# Designing a nanobody against molybdenum cofactor guanylyltransferase

The target is molybdenum cofactor guanylyltransferase from Pseudomonadota: MTKQLQLTALILAGGRGMRMGGVDKGLVALQHQRLVEHVLTRVRPQVDQIIISANRSLTQYQDYGYPVLQDQLEGFQGPLSGINEGLKHCTTDWLLVAPCDSPALPTDLASRLGQAIEQQQSRAAIAHDGRYLQPAFSLLHRELQPSLQAYLNAGGRKLGQWLHQQNPSIVDFSDQPDSFINLNSPEQLAQFQLQLKSPSE

The starting nanobody, numbered sequentially along its chain: QLQLVESGGGLVQAGGSMRLSCAASGSVEHSVYGWHRQAPGKQRELVAAIWAGILYYDDSVKGRFTISRDNTKNTVYLQMNSLKVEDTAVYYCARHRLAGSGRNYWGQGTQVTVSS

Structure prediction before any mutation:
């Protein structure tokens, strides 16, 4: 059996929440629990440490008992800045990236990404849900931090573009595509509820 | 093909309790499962659903019904307490697909009758 990797999870909660009317998406409730609480429950058993990347609602995120990192780039809005800070500060060699608004994320996310890393000797792995790559569900070696810093310094802002440059392992999760649904707008939340009530097919 | 078999229905007095089971021929861990019911002359309605650790309940059953699952037995449950005559219906288990173009799968249903 391959040795399990030592992992820090970085939960991305740094967005402005513009699609949710300016609210912090991680703090939006779904069935009496906040989205980030669902994510934390599913991630905690998979990793050795957790860090939350957030630029607002800091006290509320700190109350979960994990370190909260703010990004250091003024005017930059996106996941790469939070990931860069996570890579700088993690004490493990590997950083598992996950969004705060995917409340059904796979319980085998870390193990399946880690297995691909070991089998292919890669420094990055990205989940694929059977239809799309899922860059916000990725496993990154800390040695990638200088590459990310250079990409950001050159004006790069696209997570998927940077990840592709790292020759990542692509890991098939098409057996559980619903695990990658995120709730990033009021329309998506409403559509989720409607699909649960549909009796046809 | 995924197959779903409901059991546990029957006759019960108002105020009583009953547990329905839905045995699946495959894993229940990664999919959305729901219990629906259809009363005579009415359309089928969603009663409860489970998605990962996320639970949904229709307002008419909140506080009385509990959906759960056992991943080792590939079984989804509906615990029904404080039953009312209006809970009388055929109860169906369903596997739903939220992402992409997957199909829903339905069981054959189990009758629950609540007498006053």
């Amino acid at each position: 059996m391959t040795k399990q990797l030592q992992l820090t999870a970085l939960i991305l909660a740094g967005g402005r929440g513009m699609r949710m009317g300016g609210v912090d998406k991680g703090l939006v409730a779904l069935q009496h629990q906040r989205l980030v609480e669902h994510v934390l429950t599913r991630v905690r058993p998979q990793v050795d440490q957790i860090i939350i990347s957030a630029n607002r609602s800091l006290t509320q995120y700190q109350d979960y008992g994990y370190p909260v990192l703010q990004d250091q780039l003024e005017g930059f809005q996106g996941p790469l800045s939070g990931i860069n800070e996570g890579l700088k500060h993690c004490t493990t060699d590997w950083l598992l990236v996950a969004p705060c608004d995917s409340p059904a994320l796979p319980t085998d996310l870390a193990s399946r990404l880690g297995q691909a890393i070991e089998q292919q000797q890669s420094r990055a792995a990205i989940a694929h849900d059977g239809r799309y790559l899922q860059p916000a569900f990725s496993l990154l070696h800390r040695e990638l931090q200088p590459s990310l810093q250079a990409y950001l310094n050159a004006g790069g802002r696209k997570l998927g573009q940077w990840l592709h440059q790292q020759n990542p392992s692509i890991v098939d999760f098409s057996d559980q595509p619903d695990s990658f649904i995120n709730l990033n707008s009021p329309e998506q939340l409403a559509q989720f509820q409607l699909q649960l009530k549909s009796p046809s097919e | 093909q995924l197959q779903l078999v409901e059991s546990g229905g029957g006759l019960v007095q108002a105020g009583g309790s009953m547990r329905l089971s839905c045995a699946a021929s495959g894993s229940v861990e990664h999919s959305v499962y729901g219990w629906h019911r259809q009363a005579p002359g009415k359309q089928r309605e969603l009663v409860a659903a489970i998605w990962a650790g996320i639970l949904y309940y229709d307002d008419s059953v909140k506080g009385r019904f509990t959906i759960s699952r056992d991943n080792t037995k590939n079984t989804v449950y509906l615990q029904m307490n404080s039953l009312k005559v209006e809970d009388t219906a055929v109860y169906y288990c369903a596997r739903h697909r939220l992402a992409g173009s997957g199909r829903n799968y339905w069981g054959q249903g189990t009758q629950v009758t609540v007498s006053s």

Every structure and effect here is a computer prediction, and no binding has been measured.

## The CDR2 turn and the end of CDR3

Problem: Binder Gly53 grazes the target's His38 and Arg42. Should Gly53Glu be considered a downgrade from the parent sequence, meaning the best design so far?

Solution: No, it is predicted to be a lateral move, and it is not kept. Glu53 forms a salt bridge with target Arg42, but the cost of pulling water off both charges may offset the gain.

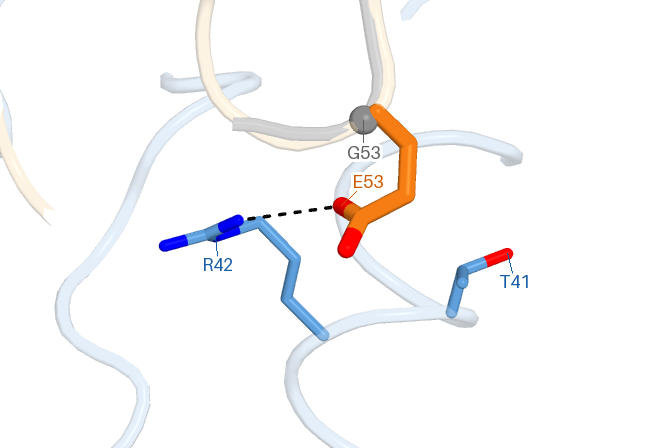
Gly53Glu near target Thr41 and Arg42, with the old side chain gray, the new one orange and target residues blue. Dashes in these pictures mark polar contacts in a single prediction; the discussion ignores those that don't recur across predictions.

Problem: Binder Asn104, in CDR3, rests against target Glu201. If we make Asn104Lys, does the binder lose grip?

Solution: No, its predicted grip tightens, and the change enters the parent sequence. Lys104 hydrogen-bonds to the backbone of target Gln195, Leu196 and Ser198. Holding this C-terminal stretch probably outweighs the loss of a salt bridge between binder Arg97 and target Asp178.

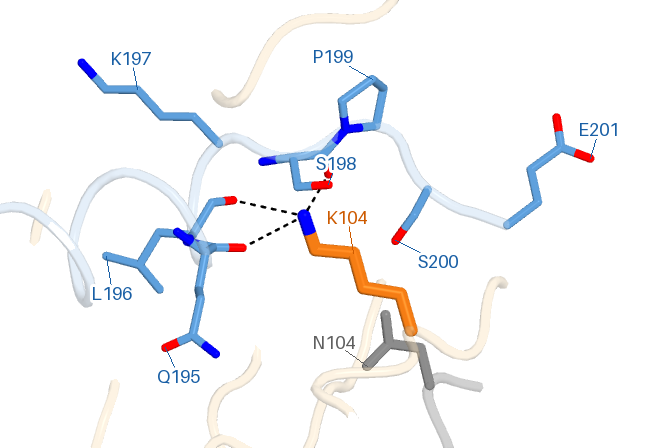
Asn104Lys beside the target stretch from Gln195 to Glu201.

Problem: Next door, binder Arg103 has no lasting contact with the target. Would Arg103Lys hurt the binder's grip?

Solution: No, binding is expected to hold steady. Lys103 leans on target Glu201, but trading one flexible positive side chain for another seems to matter little. Arginine stays.

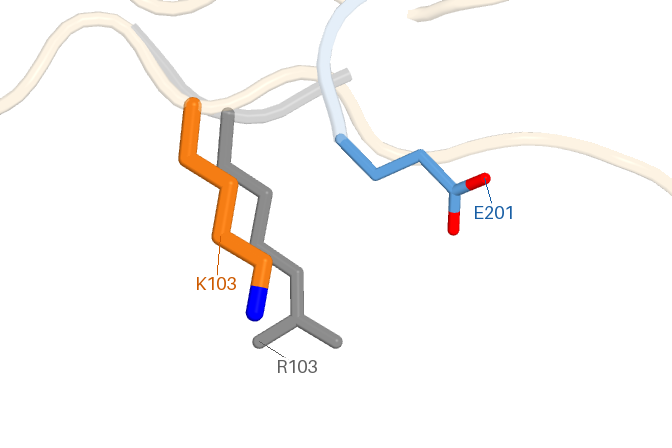
Arg103Lys with target Glu201.

## CDR3 and the central patch

Problem: Binder Leu98 nestles against target Asp178, Ile181 and Phe192, with a backbone hydrogen bond to Asp178. Binder Lys104 holds the target's C-terminal backbone. Are Leu98Lys and Lys104Thr together likely to make the binder stickier?

Solution: No, it is predicted to be far less sticky, and both are dropped. No reliable binding arrangement emerges. A charge among hydrophobic groups could be responsible, as could threonine's short reach.

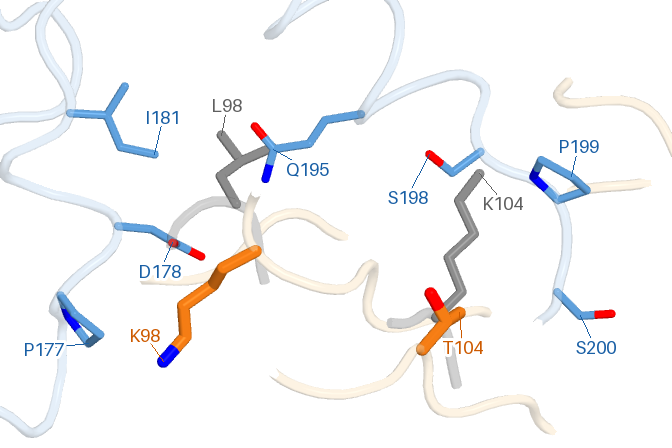
Leu98Lys and Lys104Thr among target residues including Asp178, Ile181, Gln195 and Ser198.

Problem: Binder Trp51, in CDR2, spans target Pro103, Ala104, Ile181, Leu183 and Phe192, while binder His96 touches target Leu196. What is the effect of Trp51Arg with His96Ile on affinity?

Solution: Predicted affinity falls sharply, and the parent sequence stands. The binder cannot be placed with confidence. Arginine plausibly suits this nonpolar patch poorly, although this design cannot separate the two changes.

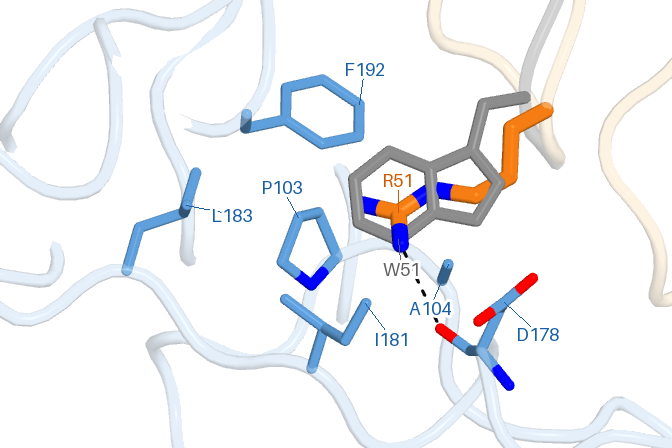
Trp51Arg amid target Pro103, Ala104, Ile181, Leu183 and Phe192.

Problem: Binder Arg97 lies against target Pro177 and Asp178, and binder Ala99 makes a backbone hydrogen bond to that aspartate. Would a design with Arg97Thr and Ala99Glu outcompete the parent sequence?

Solution: No, it is predicted to lose, and we set it aside. Its position on the target is uncertain. Removing a positive charge and adding a negative one near target Asp178 may create repulsion.

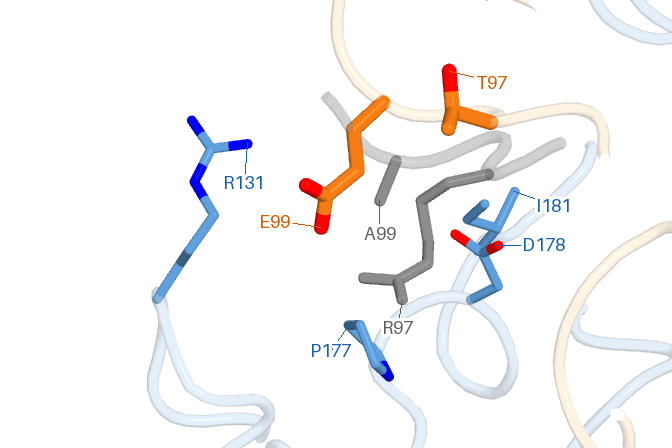
Arg97Thr and Ala99Glu near target Arg131, Pro177, Asp178 and Ile181.

Problem: Now take binder Arg97 alone, still against target Pro177 and Asp178. Should we count Arg97Ser as a downgrade?

Solution: No, the computed result is essentially level, and the parent sequence is unchanged. Ser97 only brushes target Asp178, which suggests that the long arginine contributes little here.

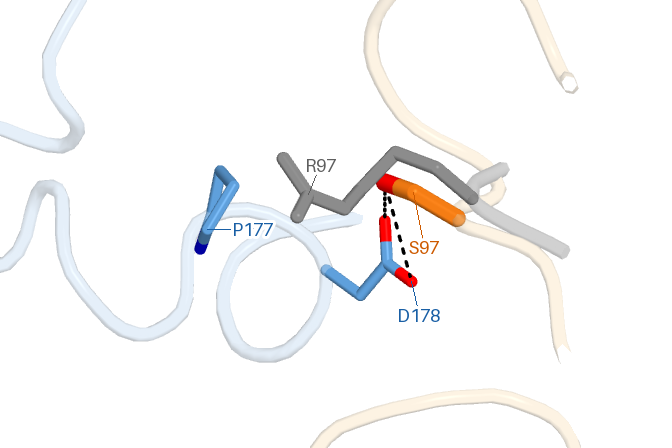
Arg97Ser beside target Pro177 and Asp178.

Problem: Binder Ala49 touches target Leu196, and binder Ala99 has its backbone bond to target Asp178. With Ala49Gly and Ala99Ile, would the binder lose grip?

Solution: Yes, its predicted grip loosens greatly, so neither is kept. There is no trustworthy complex to inspect. Glycine might loosen the start of CDR2, or the branched isoleucine might crowd CDR3 away from the target.

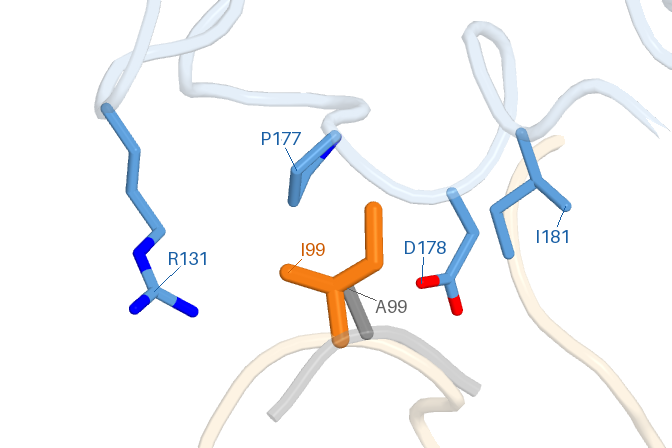
Ala99Ile with target Arg131, Pro177, Asp178 and Ile181.

## Around the target's C-terminal helix

Problem: Binder Tyr56, in CDR2, lies along target Lys197. Is Tyr56Ile likely to make the binder stickier?

Solution: Yes, it is predicted to be stickier, and Ile56 joins the parent sequence. It meets target Gln31, Phe192 and Leu196. A compact nonpolar side chain appears to fit the hydrophobic face of this helix better than tyrosine's ring.

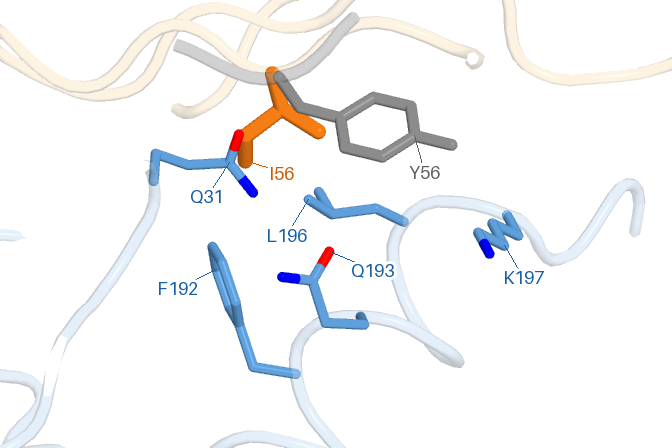
Tyr56Ile near target Gln31, Phe192, Leu196 and Lys197.

Problem: Binder Gly53 scarcely reaches target Arg42, and binder His96 sits against target Leu196. Would Gly53Glu with His96Ile outcompete the parent sequence?

Solution: Yes, it is predicted to win, and both carry forward. Glu53 pairs with target Arg42, Ile96 keeps the contact with target Leu196, and binder Arg97 regains its salt bridge to target Asp178. Gly53Glu alone is neutral in the starting sequence, which hints that the hydrophobic match at 96 helps, but neither change is isolated here.

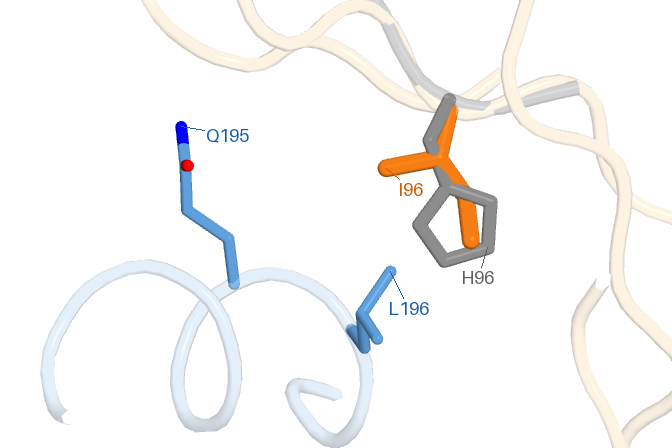
His96Ile beside target Gln195 and Leu196.

Problem: Binder Arg97 now pairs with target Asp178. Binder Lys104 bonds to the backbone of target Gln195 and Ser198 and touches Glu201. How do Arg97Ser and Lys104Asp together affect affinity?

Solution: There is no discernible effect on predicted affinity, and neither is adopted. Ser97 gives up the salt bridge, while Asp104 touches target Pro199 and hydrogen-bonds to Ser200. Binder His36 and Ile96 also reach that proline, and binder Trp106 bonds to that serine's backbone. This alternative hold on the target's tail may balance the losses.

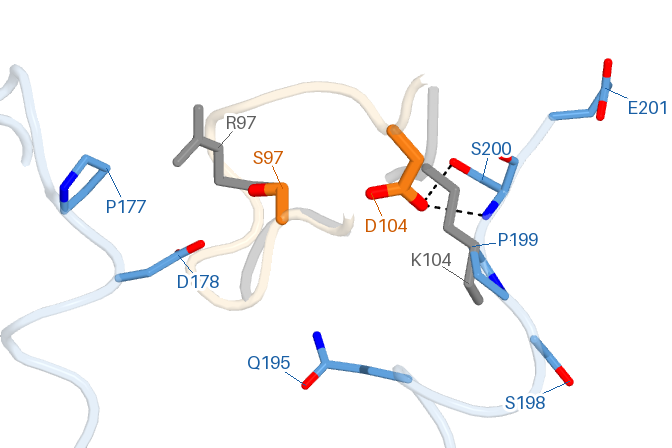
Arg97Ser and Lys104Asp with target residues including Asp178, Pro199 and Ser200.

Problem: Binder Arg97 still pairs with target Asp178, while binder Ser101 makes no consistent contact. Would Arg97Ser with Ser101Gly outcompete the parent sequence?

Solution: Yes, it is expected to, and it becomes the parent sequence. Ser97 merely skims target Asp178, as Gly101 does target Gln195, so the contacts do not explain the gain. Perhaps glycine lets CDR3 bend with less strain.

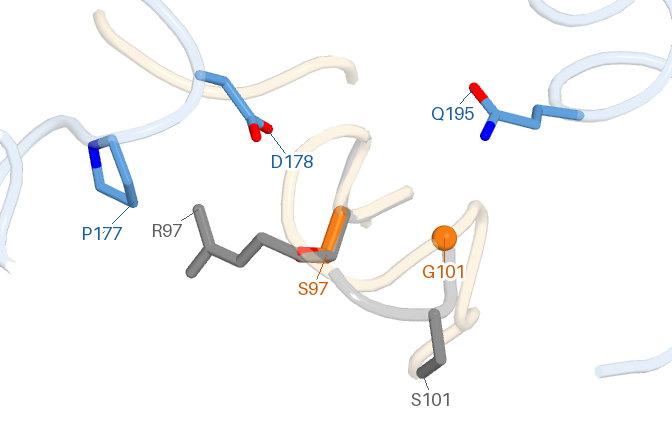
Arg97Ser and Ser101Gly near target Pro177, Asp178 and Gln195.

## The surface around target Arg42

Problem: Binder Ala52 tucks against target Arg42 and Ala104, and binder Gly102 grazes target Gln195. Should Ala52Arg with Gly102Ala be considered a downgrade?

Solution: Yes, a large predicted downgrade, and both are discarded. Arg52 hydrogen-bonds to target Gln176, Ser179 and the Ala104 backbone, and Ala102 rests on target Gln195. Yet Arg52 brings its positive charge close to target Arg42. Binder Ala49 and Ile56 also lose target Leu196, and binder Trp51 loses target Leu183. Repulsion and disturbed packing probably cost more than the new bonds return.

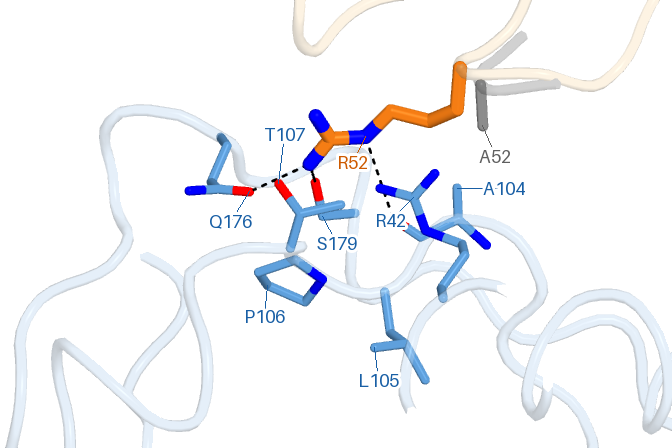
Ala52Arg among target residues including Arg42, Ala104, Gln176 and Ser179.

Problem: Binder Ala52 again touches target Arg42 and Ala104, while binder Ile54 fits against target Leu30, Gln31, His38 and Pro103. With Ala52Ser and Ile54Val, would the binder lose grip?

Solution: Yes, the modelled grip loosens, and the parent sequence stays. Ser52 hydrogen-bonds to target Arg42 and still touches Ala104, but Val54 retains only target Leu30. The shorter valine may leave this site underfilled, though serine could share the blame.

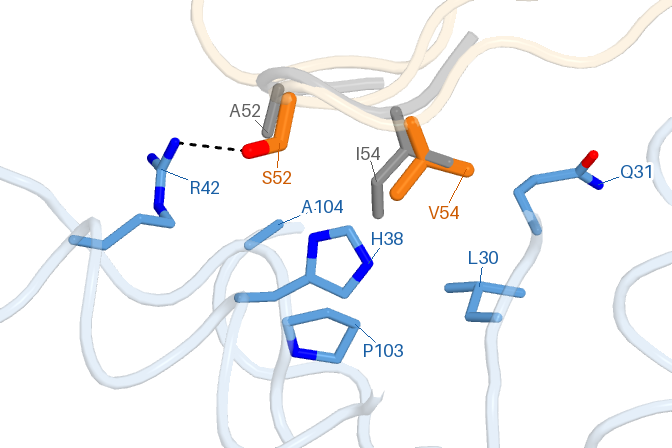
Ala52Ser and Ile54Val with target Leu30, Gln31, His38, Arg42, Pro103 and Ala104.

## CDR1 and the neighbouring loops

Problem: Binder Glu29, in CDR1, makes glancing contact with target Thr107. Would Glu29Gln hurt the binder's grip?

Solution: No, predicted binding holds steady, and Glu29 remains. Glutamine touches the same threonine just as lightly, so the charge seems unimportant.

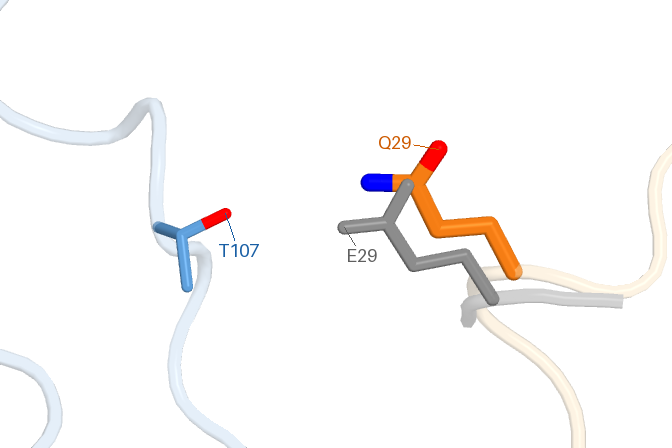
Glu29Gln beside target Thr107.

Problem: Binder Ser31 brushes target Asp178, and binder Leu55 brushes target Gln31. Are Ser31Arg and Leu55Phe likely to make the binder stickier?

Solution: No, predicted binding is about unchanged, and neither is kept. Arg31 only skims target Asp175 and Pro177, as Phe55 does target Gln31. Binder Val32 gains contact with target Asp178, while binder Ile54 loses target His38. The larger side chains apparently find little to hold.

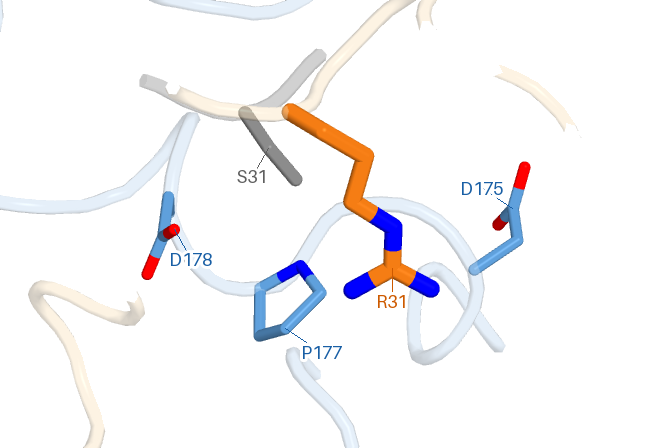
Ser31Arg near target Asp175, Pro177 and Asp178.

Problem: Binder Ser97 hardly meets target Asp178. Binder Leu98 makes a backbone bond to that residue and presses against it and target Ile181 and Phe192. What do Ser97Thr and Leu98Asn do to affinity?

Solution: Computed affinity drops steeply, and both are rejected. Thr97 hydrogen-bonds to target Asp178, and Asn98 to target Gln195, but leucine's contacts vanish. Binder Ala99 loses its backbone bond, and binder Ala49 and Ile56 lose target Leu196 and Phe192, respectively. The new polar bonds probably cannot replace the hydrophobic packing.

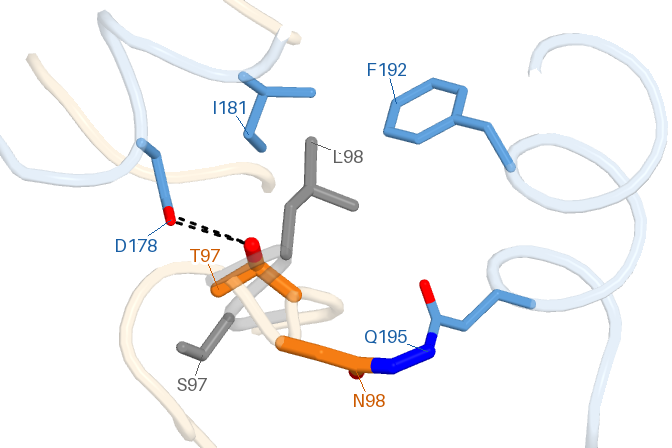
Ser97Thr and Leu98Asn with target Asp178, Ile181, Phe192 and Gln195.

Problem: Binder Trp51 covers target Pro103, Ala104, Ile181, Leu183 and Phe192. Would Trp51Leu outcompete the parent sequence?

Solution: No, it is predicted to lose by a wide margin, so tryptophan stays. Leu51 reaches only target Ala104 and Phe192, and binder Ile54 slips off target His38. Being hydrophobic is apparently not enough, since this site seems to need the breadth of the indole ring.

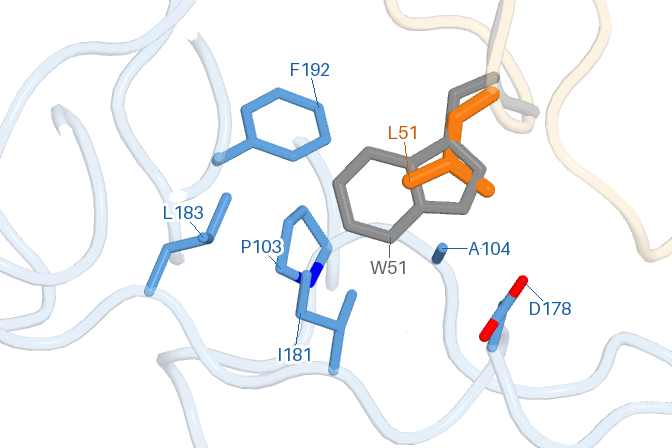
Trp51Leu amid target Pro103, Ala104, Ile181, Leu183 and Phe192.

## The whole interface

The best design carries Gly53Glu, Tyr56Ile, His96Ile, Arg97Ser, Ser101Gly and Asn104Lys. It is predicted to bind far better than the start, through a confidently modelled interface.

Its sequence: QLQLVESGGGLVQAGGSMRLSCAASGSVEHSVYGWHRQAPGKQRELVAAIWAEILIYDDSVKGRFTISRDNTKNTVYLQMNSLKVEDTAVYYCARISLAGGGRKYWGQGTQVTVSS

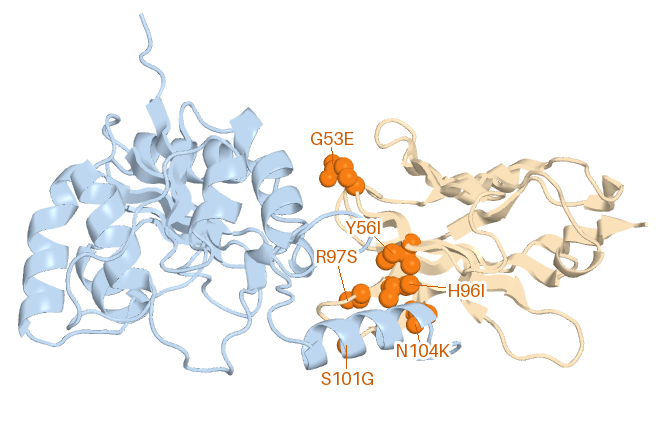
The final complex, with the target pale blue, the binder pale orange and side chains that differ from the start as orange spheres.

What does this target want? The predictions favor a hydrophobic center, with a broad aromatic at binder position 51 and leucine at 98, both meeting target Ile181 and Phe192. Around it they favor isoleucines, at 54 against target Leu30 and His38, and at 56 and 96 against target Leu196. Binder positions 49, 52 and 99 do best as small alanines, although alternatives appear only in paired changes.

Among polar contacts, the favored design keeps backbone bonds from binder 98 and 99 to target Asp178 and pairs Glu53 with target Arg42. At binder 104 it hydrogen-bonds to the target's tail through lysine, though aspartate may also serve. Serine at 97 with glycine at 101 is favored for reasons that remain unclear.

The predictions argue against shrinking binder Trp51, putting charged or polar side chains in the hydrophobic center, and placing like charges beside target Arg42 or Asp178. They also disfavor designs that gain hydrogen bonds at the expense of nonpolar packing.